# Substitutions in a minibinder against a Clostridiales protein

The target is the ribosomal protein eL8/eL30/eS12/Gadd45 domain-containing protein from Clostridiales bacterium.

Target sequence: MLNEDKPYHLISLAYKGGNLVTGTELCRSAISKGKAKLVLLSGDCSDNTRKLFTDKCLHKGIPIRIFGTKSRLGRAVGKVDRAVAAVLDEGFSREILKLIDT

Starting binder sequence: MRVSEEEYERALEILRSVESYFRAEGLSPEEAARRSRRVNARYAELILGYFELAERARRMSREELVRAFREIRRRLA

A model of the two together, with the target as the first chain:
């Protein structure tokens, strides 16, 4: 298993359990409402998407990571391509960060 | 002042977000701040403040780091 697959496994579990949302509008809402504990951006998202979420997260004091691809994030949540996901649970957030941060 | 491990860890997680952004964009801190200044000048200062704190973080006590992080947030966020 590639190292990148481990974070996506946790992302899948968080999504199935209702602890992660995906898509621009739901993620923007989760950030604004203070529900987002971690934001994950796919590395091949558009520059506009990357800037929007990075600025918003840094301003709100929410950890953000640029990681993987839209195709892989989409597969993790049963969708085609997904540029962004917001983790809503502190436990999942910490475990995903441990896997992404070396 | 006493600082929880959780607050310290969260501050570090947020500071590392700046590195993720710079690395993914291939940007210097000045270039990243310049892009953010077009939208909001306080965002530019916030980004630079986070970067500067991240550079010092391993030489700081937990209490010093959290205090500095809170100050950046209070002033610029």
């Amino acid at each position: 298993m590639l190292n990148e697959d481990k974070p996506y496994h946790l992302i899948s579990l968080a999504y199935k359990g209702g602890n992660l949302v995906t898509g621009t509008e739901l993620c923007r809402s989760a950030i604004s409402k203070g529900k987002a504990k971690l934001v994950l951006l796919s590395g091949d998202c558009s520059d506009n998407t990357r800037k929007l979420f990075t600025d918003k997260c840094l301003h709100k004091g929410i950890p953000i990571r640029i990681f993987g691809t839209k195709s892989r994030l989409g597969r993790a949540v049963g969708k085609v391509d997904r540029a962004v996901a917001a983790v809503l649970d502190e436990g999942f957030s910490r475990e995903i960060l441990k896997l992404i941060d070396t | 002042m006493r600082v929880s491990e959780e607050e310290y860890e969260r501050a570090l997680e947020i500071l590392r977000s700046v590195e993720s952004y710079f690395r993914a964009e291939g940007l210097s801190p000045e270039e990243a701040a310049r892009r953010s200044r077009r939208v909001n000048a306080r965002y530019a200062e916030l980004i630079l403040g986070y970067f500067e704190l991240a550079e010092r973080a391993r030489r700081m006590s937990r209490e010093e780091l959290v205090r500095a992080f809170r100050e950046i947030r209070r002033r610029l966020a």

All structures and binding outcomes here are computer predictions of the interface, not measurements.

## Round 1

Q: What do R73F and A77L do to the starting binder?

A: Computed binding goes down sharply, so the starting design remains the parent sequence, the best so far and the base for further substitutions. Binder R73 hydrogen-bonds to the backbone of target L58, H59 and K60, which a phenylalanine side chain cannot do, while A77 only grazes target H59. The variant has no reliable placement, so its contacts are unknown.

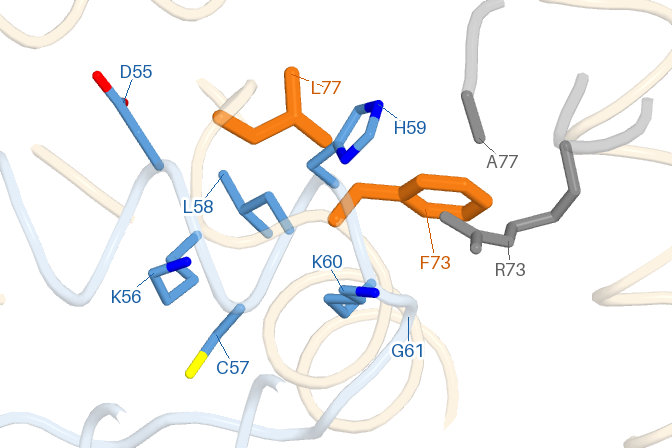
R73F and A77L laid onto the parent's pose near target L58, H59 and K60, with old side chains gray, new ones orange and target residues blue. The close-ups each come from a single predicted structure, whose polar contacts are dashed; the description keeps to bonds found in a majority of the models.

## Round 2

Q: How does the binder fare with S20L and Y43W?

A: It ranks lower. In the parent sequence, S20 lies against target R65 and hydrogen-bonds to the target's I66 backbone, while Y43 rests on target D55 and H59. Both substitutions remove a hydroxyl and add bulk, but the modelled complex is too uncertain to show which matters.

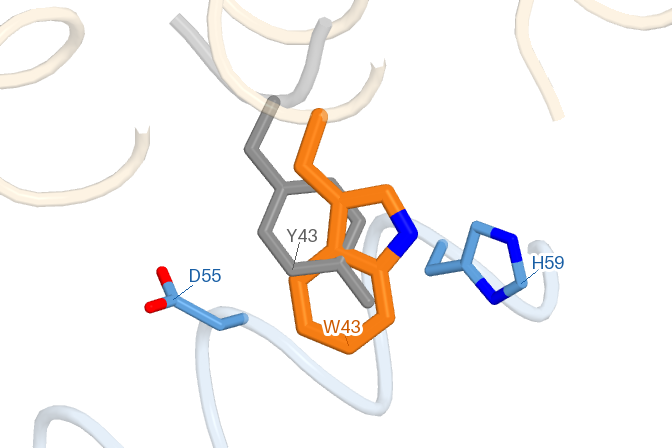
Y43W beside target D55 and H59.

## Round 3

Q: What follows from S20D with I47V?

A: Predicted affinity is much lower, and no dependable pose emerges. Aspartate brings negative charge to where binder S20 meets the target's I66 backbone. Valine shortens the side chain touching target L58. Either could be responsible.

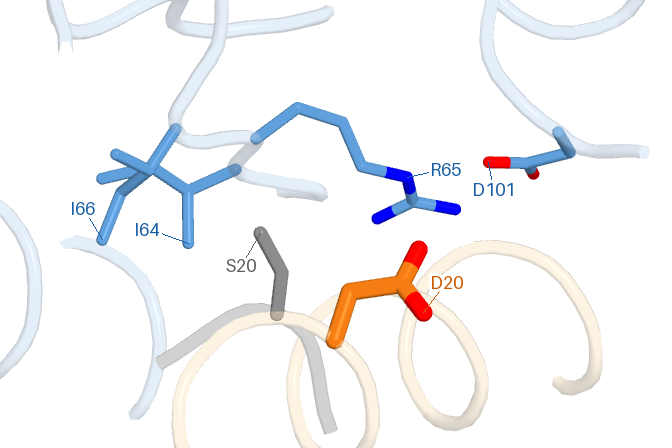
S20D laid onto the parent's pose near target I64, R65 and I66.

## Round 4

Q: What is the effect of S20H and E25S?

A: Computed binding goes up, and both substitutions enter the parent sequence. H20 still lies against target R65, though without serine's backbone hydrogen bond in this model. S25 gives up a salt bridge to target R50, but also removes a negative charge close to target D47, and that relief may outweigh the loss. Meanwhile, the hydrogen bond to target D55 passes from binder S36 to Y43. Neither substitution can be credited alone.

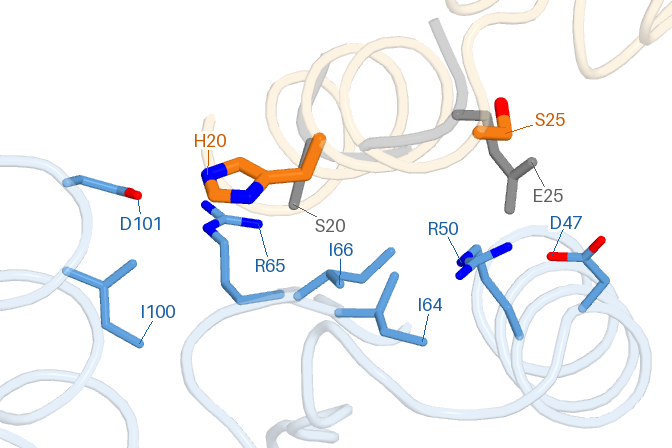
S20H and E25S with target D47, R50, R65 and I66.

## Round 5

Q: What happens with E13R and S25E?

A: The variant ranks far lower and cannot be placed with confidence. Binder E13 contacts target P63 and L97 and makes a backbone hydrogen bond with target R65, whose charge might repel an arginine. Restoring E25 may also revive the repulsion from target D47.

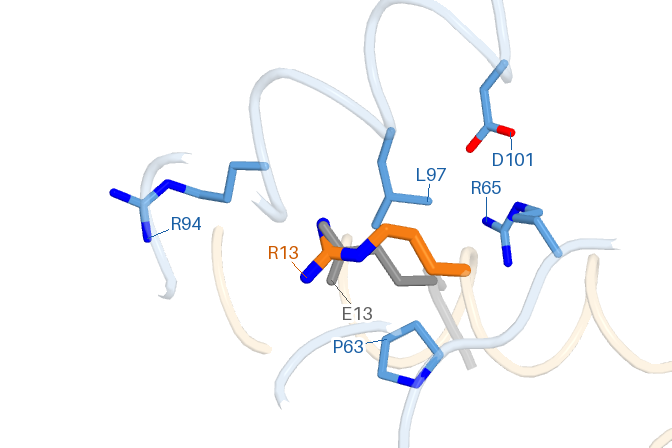
E13R among target P63, R65, R94 and L97.

## Round 6

Q: Where do I14V and S36F leave the design?

A: It ranks far below the parent sequence. Binder I14 fits against target G61 and P63, and the smaller valine may fill that space poorly. S36 only brushes target K51. Without a trustworthy pose, the effect of a ring there cannot be read.

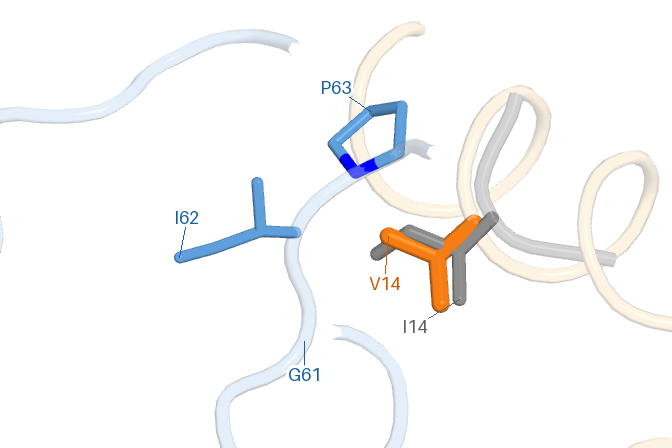
I14V against target G61, I62 and P63.

## Round 7

Q: How do Y21F and Y50E affect the prediction?

A: Computed binding drops steeply, leaving the pose uncertain. Binder Y21 leans on target R50 and T54, and phenylalanine removes only its hydroxyl. Y50 covers target L58 and hydrogen-bonds to its backbone, a role that a charged glutamate probably fills badly.

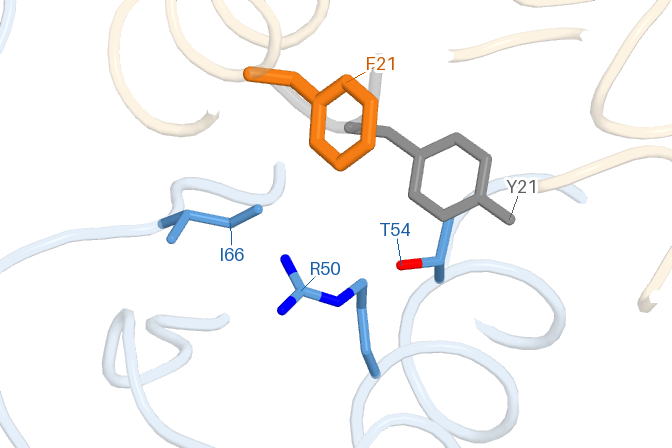
Y21F near target R50, T54 and I66.

## Round 8

Q: What comes of I14Q together with Y21W?

A: Predicted affinity is far lower. Glutamine puts a polar amide at the binder's nonpolar contact with target G61 and P63, while tryptophan enlarges the ring beside target R50 and T54. Both could disturb packing, but the new contacts are unresolved.

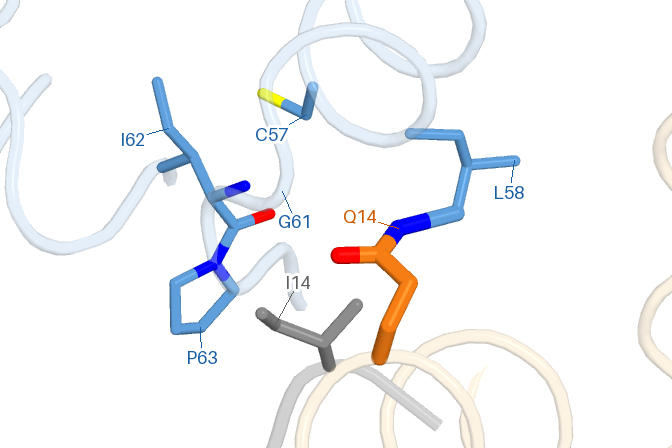
I14Q near target L58, G61 and P63.

## Round 9

Q: What if Y43W is paired with Y50E?

A: The pair ranks much lower, with no settled pose. Binder Y43 hydrogen-bonds to target D55 and touches target L58 and H59, and Y50 also holds target L58. Replacing both may loosen the fit along this target helix. Each substitution has already appeared in a lower-ranking pair, though never alone.

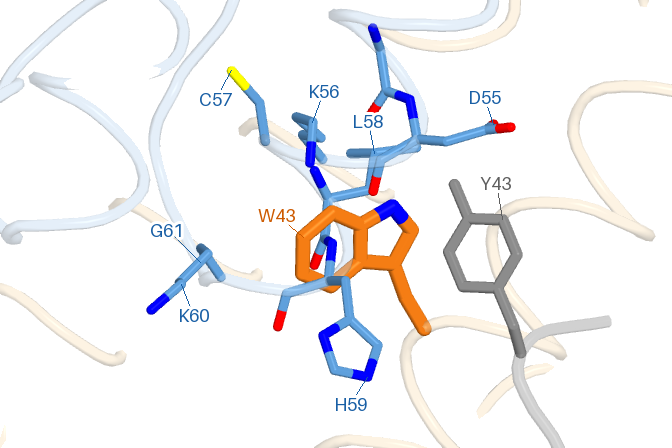
Y43W laid onto the parent's pose near target D55, L58 and H59.

## Round 10

Q: How does the design respond to R16V and A24N?

A: Computed binding goes down. V16 touches target R65 but cannot keep arginine's salt bridge to target D101. N24 contacts target I66, as alanine does, while binder Y21 loses its contact with target R50. The missing charge pair is a plausible cause, although the change at Y21 may contribute.

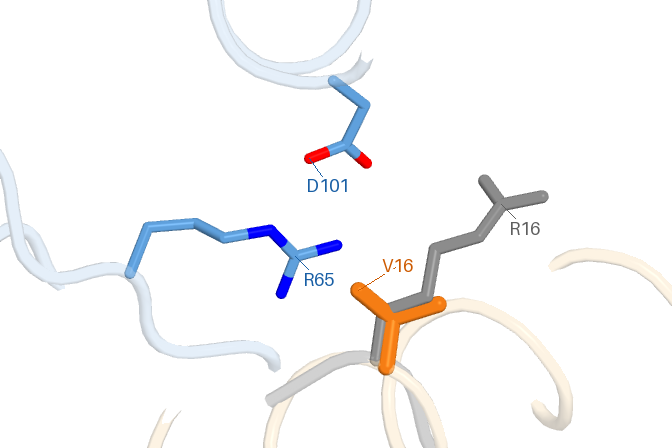
R16V with target R65 and D101.

## Round 11

Q: What do E13F and Y21H bring?

A: They bring a large fall in predicted affinity. Phenylalanine might seem suited to target P63 and L97, but it is bulkier and less flexible than binder E13. Histidine offers target R50 and T54 a smaller ring than Y21 does. No reliable structure distinguishes these explanations.

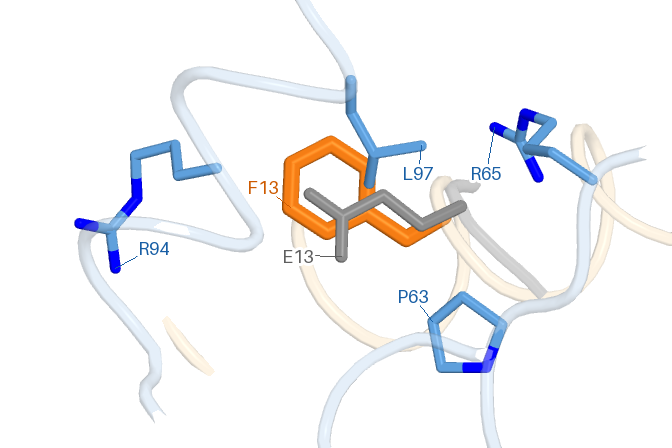
E13F beside target P63, R65 and L97.

## Round 12

Q: How do E13N and R73Q compare with the parent sequence?

A: They rank far lower, and the binder's placement is unclear. Asparagine shortens and neutralizes the side chain lying on target P63 and L97. Glutamine can form hydrogen bonds, but may not reach the target's H59 backbone as R73 does.

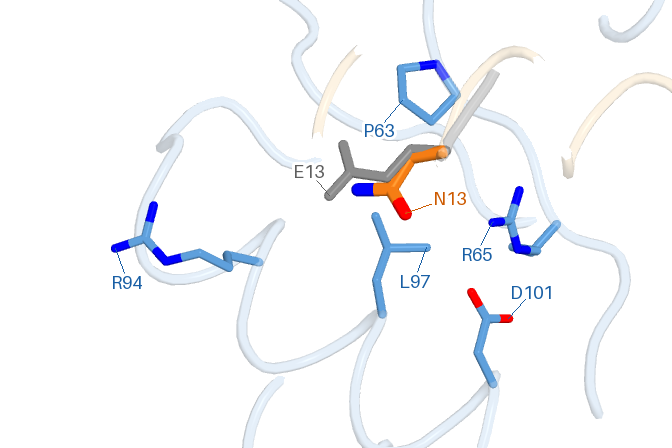
E13N near target P63, R65 and L97.

## Round 13

Q: What results from Y21F and A24T?

A: Predicted affinity is lower. F21 keeps the contact with target T54 but loses target R50. T24 trades alanine's packing against target I66 for a hydrogen bond to target R50. Binder H20 and Y43 also gain hydrogen bonds, to the backbones of target I66 and D55 respectively. The added bonds apparently do not make up for the lost packing.

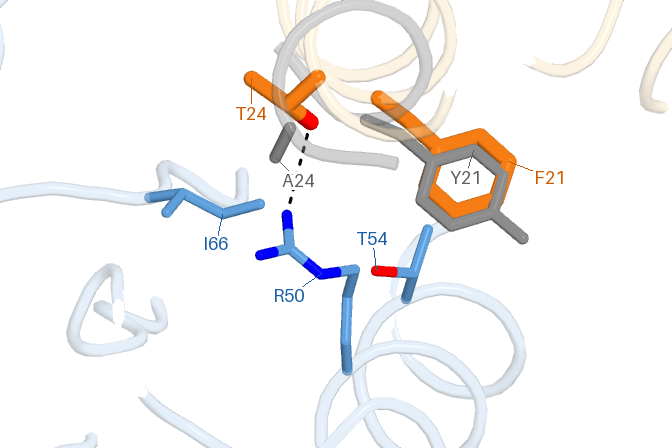
Y21F and A24T with target R50, T54 and I66.

## Round 14

Q: What happens when A24W joins S36Y?

A: Computed binding falls a long way. The small binder A24 sits against target I66, where tryptophan may not have room. Tyrosine enlarges a side chain that hardly reaches target K51, but the pose is too doubtful to show its effect.

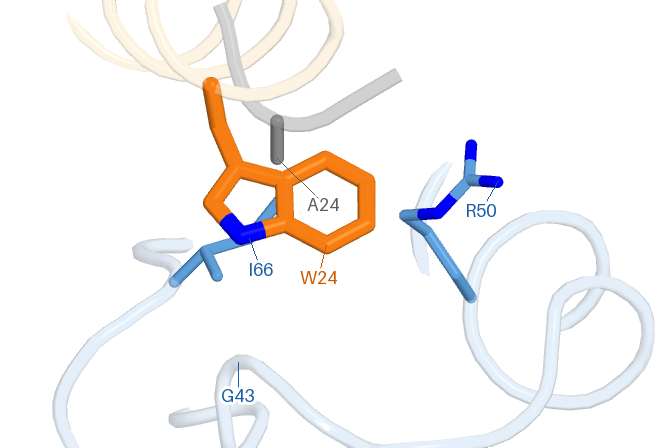
A24W near target G43, R50 and I66.

## Round 15

Q: How does the binder do with S17D and H20E?

A: It ranks much lower and lacks a dependable pose. Binder S17 nestles against target I64, hydrogen-bonding to its backbone and to target R65, on which H20 also rests. Acidic residues might look attractive beside an arginine, but carboxylates cannot donate hydrogen bonds and may suit this strand's backbone poorly.

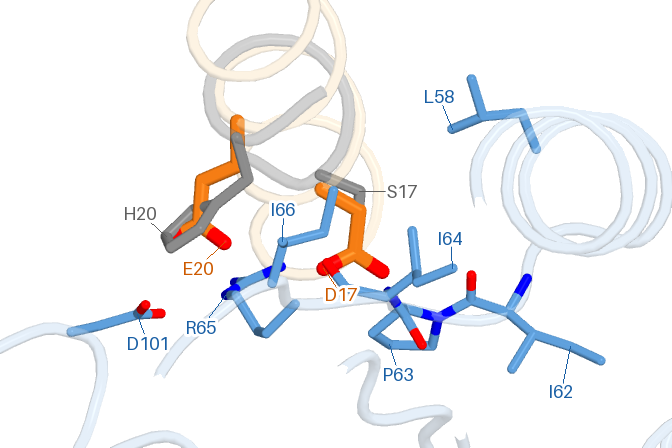
S17D and H20E laid onto the parent's pose along target I64, R65 and I66.

## Round 16

Q: What is the outcome of S36F and Y43R?

A: Predicted affinity is much higher, and this variant becomes the parent sequence. Where S36 only skims target K51, F36 packs against target K51, T54 and D55. R43 keeps contact with target D55 and H59, replacing tyrosine's hydrogen bond to D55 with a salt bridge. It gives up target L58, which binder L46 and I47 now contact, with L46 leaving target H59.

Broader packing and complementary charge may both help. S36F also appears in round 6, so its value may depend on its partner, or I14V may mask it there.

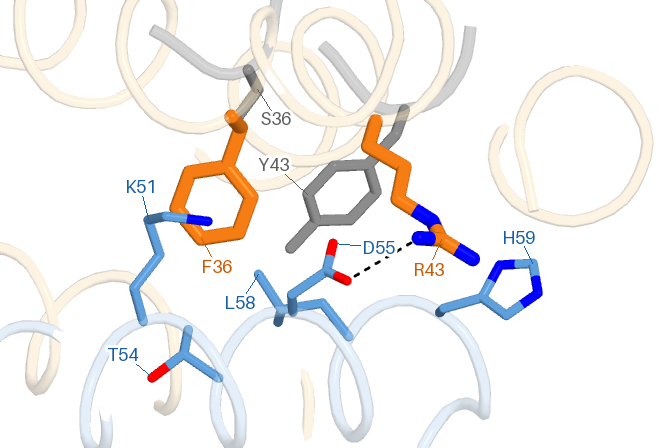
S36F and Y43R against target K51, T54, D55 and H59.

## Round 17

Q: What changes with H20E and R38E?

A: Computed binding goes down greatly. In this parent sequence, H20 rests on target R65 and hydrogen-bonds to the target's I66 backbone. E20 loses both interactions and simply touches target I66, while binder R16 gains packing against target R65 and D101. Binder position 38 has no stable target contact before or after. That points toward H20E, though a longer-range effect of R38E remains possible.

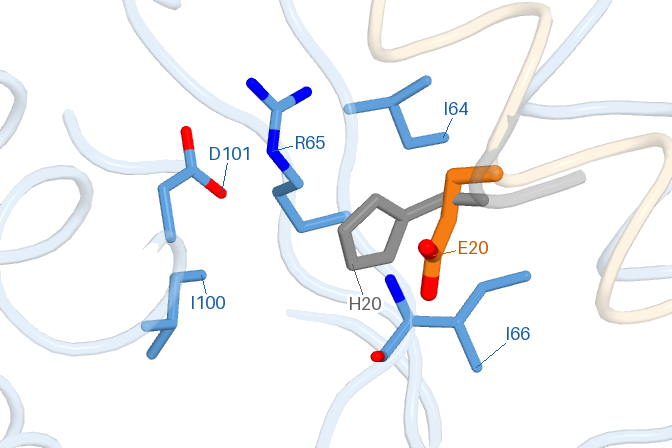
H20E near target R65, I66 and D101.

## Round 18

Q: What do E9W and I14M do?

A: The variant ranks far lower, with no reliable placement. Binder E9 makes no lasting target contact, so contacts say little about E9W. Methionine is nonpolar, but may fit target G61 and P63 less snugly than the branched I14.

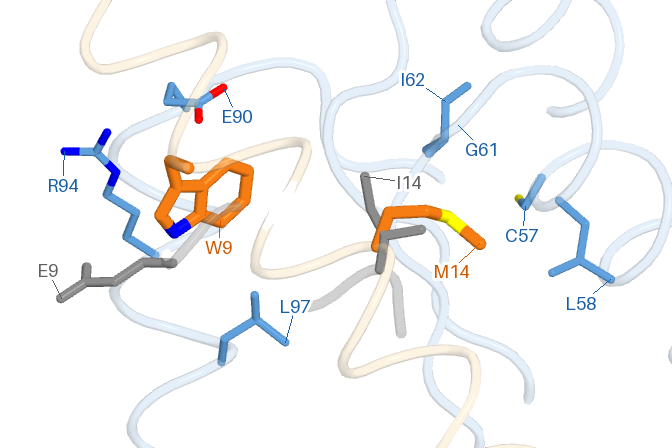
E9W and I14M with target L58, G61, R94 and L97.

## What the predictions favor

The best design comes from round 16. It carries S20H, E25S, S36F and Y43R, ranks far higher than the start and has a confidently predicted interface.

Final binder sequence: MRVSEEEYERALEILRSVEHYFRASGLSPEEAARRFRRVNARRAELILGYFELAERARRMSREELVRAFREIRRRLA

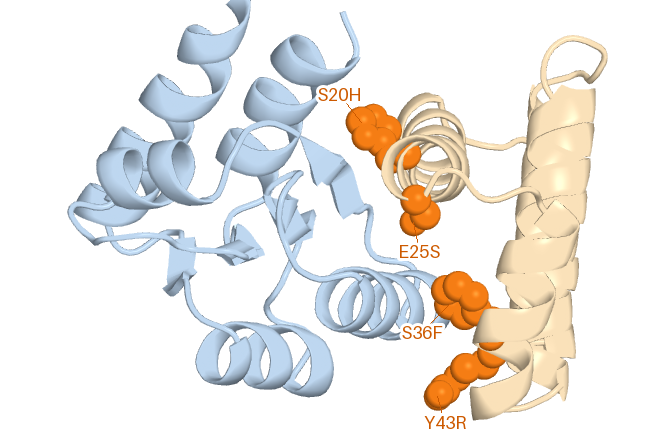
The final complex, with the target pale blue, the binder pale orange and side chains that differ from the start as orange spheres.

Substitutions come in pairs throughout, so preferences at single positions are inferences.

Along the target helix from R50 to H59, the predictions favor broad packing and a positive partner for target D55. On the binder, this means aromatic Y21 and F36, the charged R43, and V18, L46, I47 and Y50 as hydrophobic cover for target L58. The long binder arginines R10 and R73 reach target backbone at and just beyond the helix's end.

Along target G61 to I66, they favor a close fit from the binder's first helix: E13 and branched I14 against target P63, hydrogen-bonding S17 and H20 along the strand, and a small A24 at target I66. Binder R16 pairs with target D101, and a neutral S25 avoids like charge near target D47.

The predictions suggest avoiding acidic residues at binder positions 17, 20 and 50, larger side chains at 24, tryptophan at 43, and replacement of E13, I14, R16, Y21 or R73.